The target is a DUF2187 family protein from Lysinibacillus fusiformis.

Target sequence: MSSIIIVPAEVGQEIEWLNEIFNVKVKGIVLKQYENSVCVTILDYKEKHREMYNSDRTIVKHQRYNIIN

Starting nanobody, numbered sequentially along the chain: QVQLVESGGGLVQAGGSLRLSCAASESISSLDIVGWFRQAPGPEREFVATIVIANGRTYYRNSVKGRFTISRDNAKNTVYLQMNNMKPEDTAVYYCAAFRIDESRGYYVSIYWGQGTQVTVSS

All structures here are computed, and every binding outcome is inferred from those models rather than measured.

Is changing the binder's CDR3 isoleucine 111 to threonine predicted to make binding better, worse or the same? About the same, so the starting design remains the reference, our best so far. Ile111 only grazes target Thr41, and threonine grazes Thr41 and Asp56. Binder Gly106 loses its backbone hydrogen bond to target Arg57, apparently at little cost.

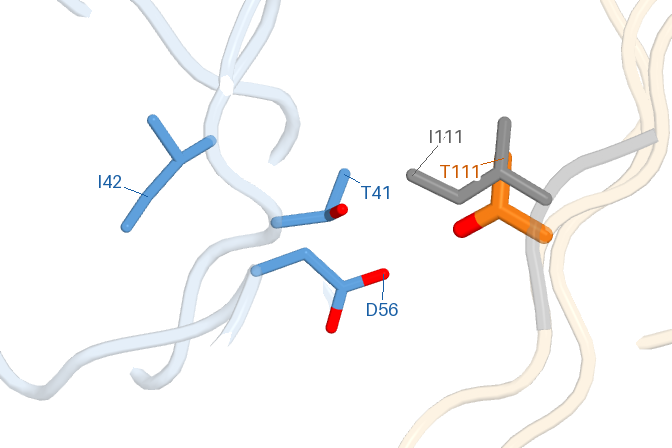
Isoleucine 111 (gray) to threonine (orange), with target Thr41, Ile42 and Asp56 (blue). These views use one predicted model apiece and draw its polar contacts as dashes; the text counts only contacts that most of the models share.

Might valine 109 to leucine, also in CDR3, be expected to weaken binding? No, it should be similar, and the reference stands. Leucine keeps valine's contacts with target Leu31, Asp56 and Arg57 and also reaches Thr41, but the extra reach brings no clear benefit.

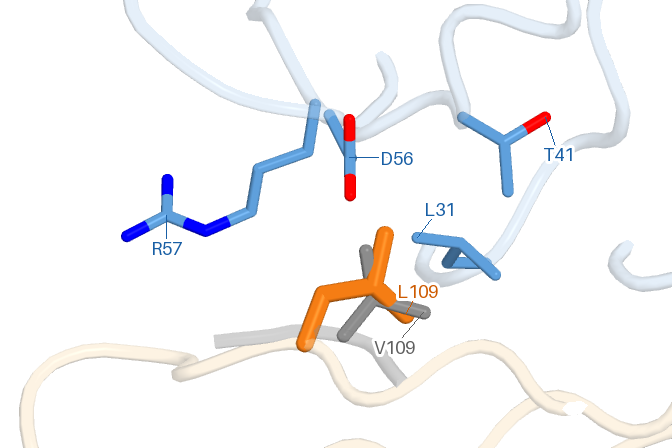
Valine 109 to leucine, with target Leu31, Thr41, Asp56 and Arg57.

Does serine 110 to threonine help? Yes, predicted binding goes up, and this becomes the reference. Neither residue touches the target steadily, though binder Arg105 gains a backbone hydrogen bond to target Arg57. Threonine's branched side chain may act indirectly by shaping CDR3.

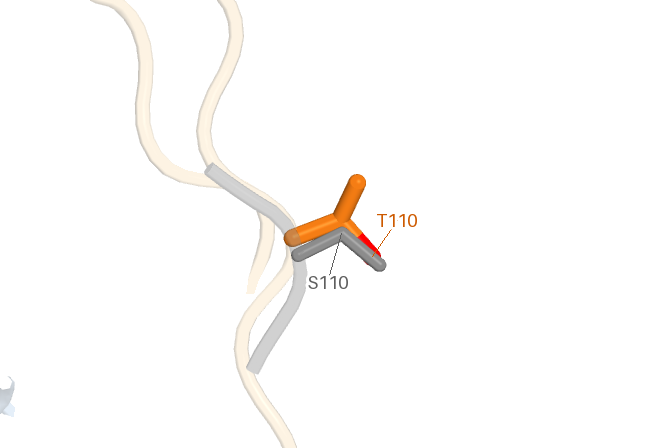
Serine 110 to threonine, with no target residue near enough to draw.

How does glycine 106 to proline compare in the predictions? Worse, so it is set aside. Proline keeps the backbone hydrogen bond to target Arg57, and binder Glu103 gains a salt bridge to target Lys32. However, binder Tyr107 lets go of Lys32, and binder Phe99 leaves target Ile29. Proline's rigidity may displace its neighbors in this version of the loop.

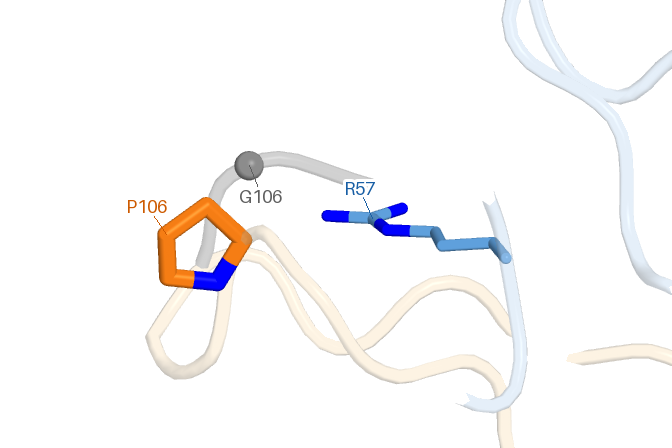
Glycine 106 to proline, with target Arg57.

Might glycine 106 to glutamate bind more poorly? Yes, poorer binding is expected, and glycine stays. Despite their opposite charges, glutamate only brushes target Arg57, and the backbone hydrogen bond disappears. Binder Tyr108 also loses contact with that arginine.

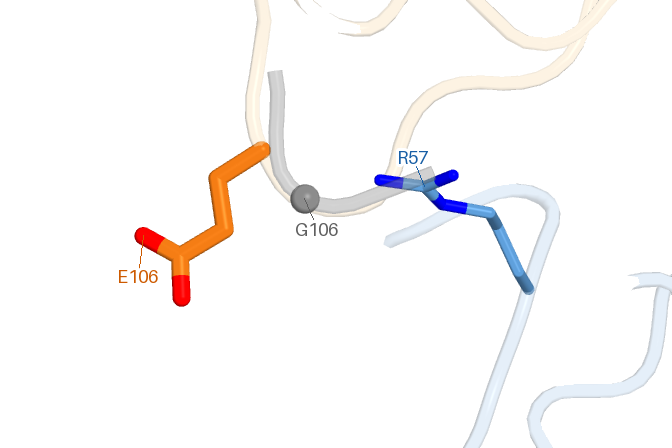
Glycine 106 to glutamate, with target Arg57.

Does isoleucine 101 to threonine, in CDR3, improve things? No, predicted binding falls, and the edit is dropped. Isoleucine rests against target Leu31, whereas threonine makes no lasting contact, and other CDR3 contacts with target Lys32 and Arg57 go too. A smaller, more polar side chain probably covers the leucine poorly.

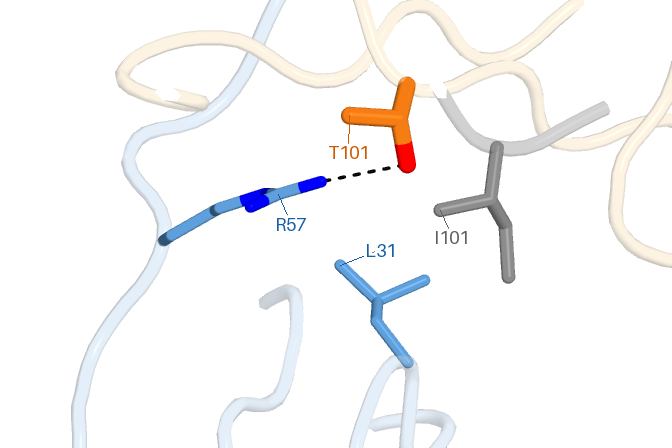
Isoleucine 101 to threonine, with target Leu31 and Arg57.

Where does phenylalanine 99 to histidine leave predicted binding? Far worse, so phenylalanine stays. This CDR3 residue lies across target Ile29, Thr41 and Leu43, and with histidine the binder cannot be placed reliably. That largely hydrophobic patch seems to need a nonpolar partner.

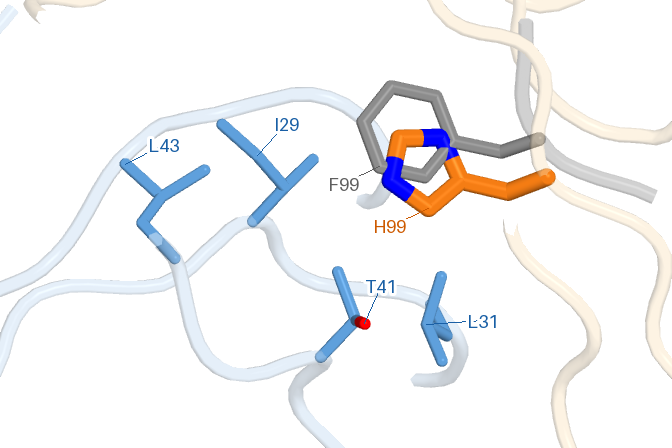
Phenylalanine 99 to histidine, with target Ile29, Leu31, Thr41 and Leu43.

Might tyrosine 59 to glutamine in CDR2, together with tyrosine 108 to glycine in CDR3, weaken binding? Yes, the pair is predicted to bind worse, and neither is kept. Gln59 still meets target Gly12 and Gln13 but loses tyrosine's packing and hydrogen bond with Glu10. Gly108 hardly reaches target Arg57, which Tyr108 leaned against. Either loss could be responsible.

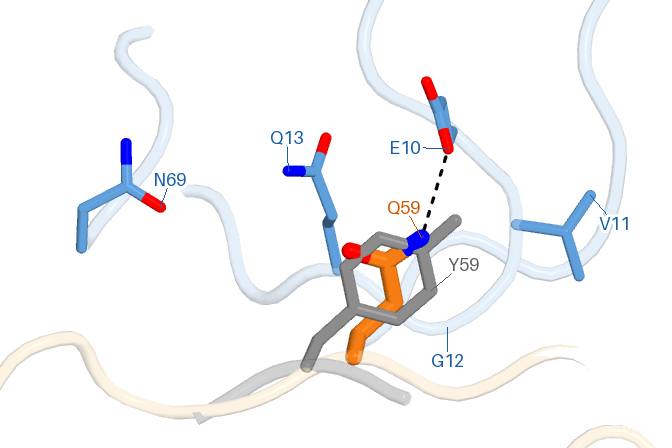
Tyrosine 59 to glutamine, with target Glu10 through Gln13 and Asn69.

Does valine 52 to asparagine, in CDR2, strengthen binding? No, the prediction is worse, and valine stays. It nestles against target Val11, which asparagine only skims. A polar amide is probably a poor substitute in this hydrophobic pairing.

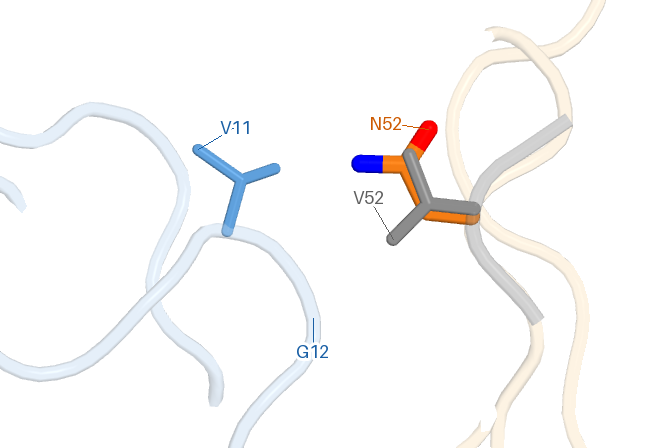
Valine 52 to asparagine, with target Val11 and Gly12.

What is predicted for tyrosine 107 to aspartate combined with tyrosine 108 to isoleucine? Far worse binding, so the reference is unchanged. Asp107 trades tyrosine's hydrogen bond to target Lys32 for a salt bridge and adds a hydrogen bond to target Tyr34. Meanwhile Ile108 nearly loses touch with target Arg57, and binder Arg105 loses its backbone bond there. The new polar contacts apparently cannot compensate, though the edits' effects cannot be separated.

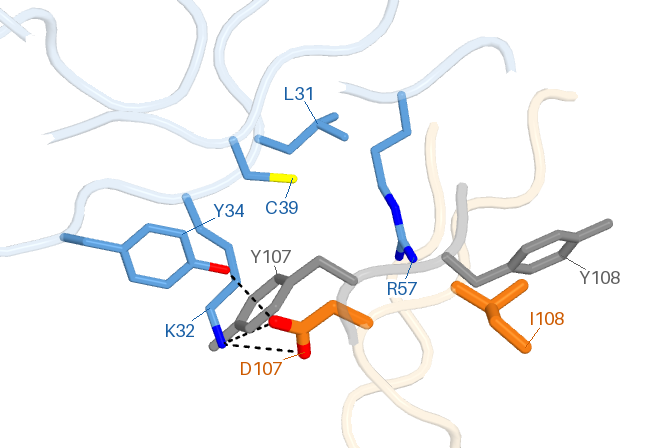
Tyrosine 107 to aspartate and tyrosine 108 to isoleucine, with target Leu31, Lys32, Tyr34, Cys39 and Arg57.

Might valine 109 to alanine be expected to cost affinity? No, it should bind better, and it becomes the reference. Alanine keeps the contact with target Leu31 and adds Thr41, although binder Arg105 and Tyr107 lose hydrogen bonds to the target. Leucine also reached Thr41 without benefit, so the gain may come from a small side chain letting the loop settle differently.

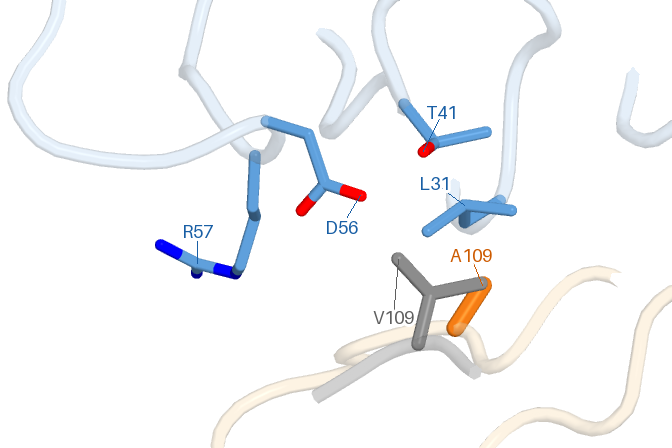
Valine 109 to alanine, with target Leu31, Thr41, Asp56 and Arg57.

Does tyrosine 59 to leucine help? No, predicted binding is far worse, and tyrosine stays. Leucine still touches target Glu10, Gly12 and Gln13 but cannot hydrogen bond to Glu10, and the binder's framework Phe47 slips off target Ile29. Either the missing hydroxyl or the missing ring could matter.

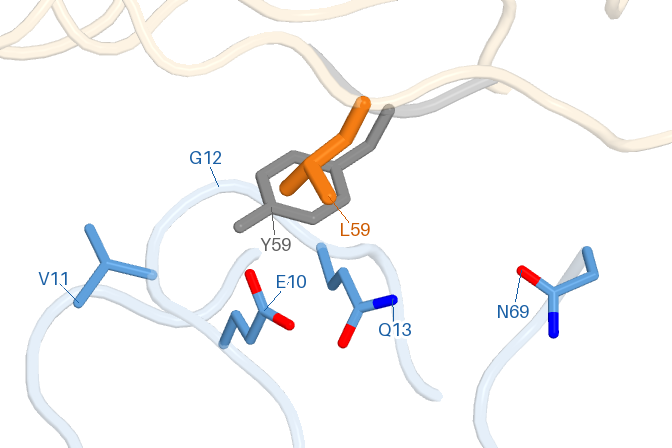
Tyrosine 59 to leucine, with target Glu10 through Gln13 and Asn69.

Is tyrosine 59 to phenylalanine better, worse or the same? Predicted binding is about the same, so the reference holds. Phenylalanine covers the same target residues and also lacks the hydrogen bond. Set beside leucine, this suggests that the flat ring matters more than the hydroxyl.

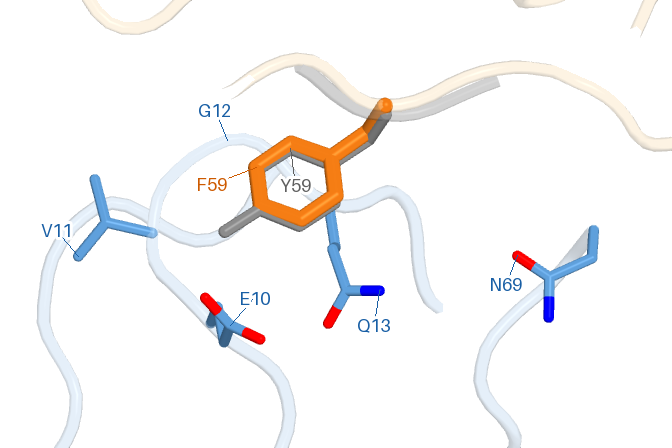
Tyrosine 59 to phenylalanine, with target Glu10 through Gln13 and Asn69.

Might glycine 106 to proline, with Ala109 now present, bind more poorly? No, better binding is expected, and this is the new reference. The backbone bond to target Arg57 persists. Binder Ile33 and Phe99 gain target Leu31, and binder Val52 meets target Val11, while binder Tyr107 and Ala109 lose their packing. Only position 109 differs from the earlier proline step, so alanine may give the stiffened loop room to rearrange.

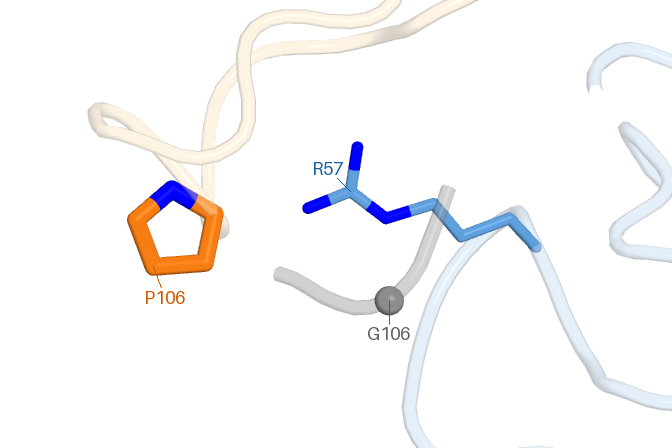
Glycine 106 to proline, with target Arg57 and the old binder overlaid on the new pose.

Does tyrosine 107 to aspartate, paired with isoleucine 111 to valine, improve binding? Yes, predicted binding rises, and both edits enter the reference. Position 107 has no stable target contact before or after, and valine sits against target Thr41 as isoleucine did. Binder Ile101 loses contact with target Arg57. These contacts do not explain the gain, and neither edit can be credited alone.

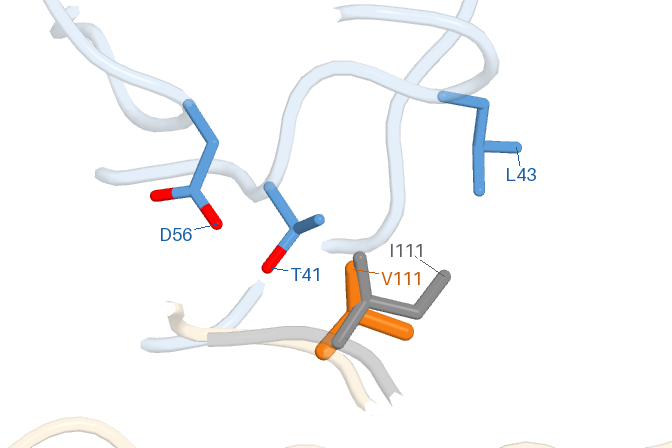
Isoleucine 111 to valine, with target Thr41, Leu43 and Asp56.

How do tyrosine 59 to histidine and tyrosine 108 to glutamate fare together? About the same in the predictions, so neither is adopted. His59 keeps the ring's packing and hydrogen bonds to the backbone of target Val11 in place of Glu10, consistent with a preference for rings. Glu108 retains tyrosine's backbone bond to target Arg57, while binder Pro106 loses its own.

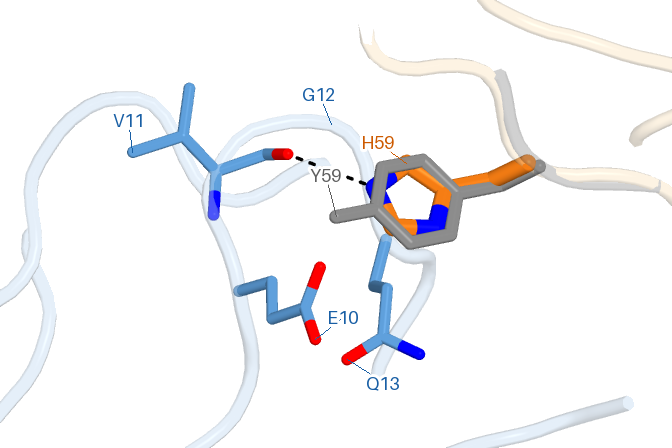
Tyrosine 59 to histidine, with target Glu10 through Gln13.

Might asparagine 55 to aspartate, in CDR2, be expected to weaken binding? No, it should be similar, and the reference stays. Neither residue engages the target steadily, so the added charge probably has little to act on.

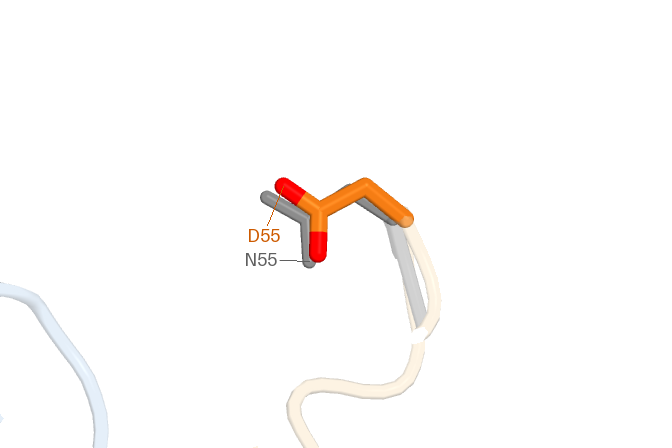
Asparagine 55 to aspartate, with no target residue near enough to draw.

The best design therefore carries Pro106, Asp107, Ala109, Thr110 and Val111, all in CDR3. It has a confidently modelled interface and is predicted to bind far better than the start.

Final sequence: QVQLVESGGGLVQAGGSLRLSCAASESISSLDIVGWFRQAPGPEREFVATIVIANGRTYYRNSVKGRFTISRDNAKNTVYLQMNNMKPEDTAVYYCAAFRIDESRPDYATVYWGQGTQVTVSS

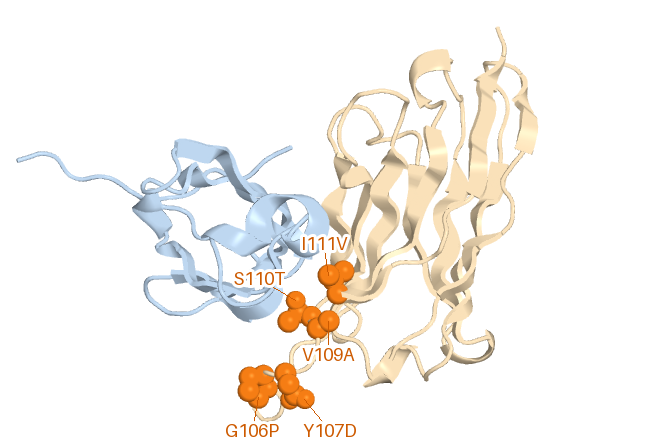
The final complex, with the target pale blue, the binder pale orange and the changed side chains as orange spheres.

So what does this target want? The predictions favor nonpolar cover for its Ile29, Leu31, Thr41 and Leu43, supplied by binder Phe99 and Ile101 with help from Ile33, Phe37, Phe47 and Trp113. Along target Glu10 through Gln13, they favor a hydrophobic residue at binder position 52 and an aromatic ring at 59, alongside a salt bridge from the binder's Arg57 to target Glu10.

In CDR3, they favor a small residue at 109 and, once it is there, proline at 106, with the backbones of 106 and 108 hydrogen bonding to the target's Arg57. Binder Thr110, initially out of contact, ends up against target Leu31, Asp56 and Arg57, with hydrogen bonds to Thr41 and Asp56.

The predictions argue against polar replacements at binder positions 52, 99 and 101, against removing the ring at 59, and against glutamate at 106. They also caution against relying on a new salt bridge to target Lys32, which appears in several designs predicted to bind worse as well as in the best one.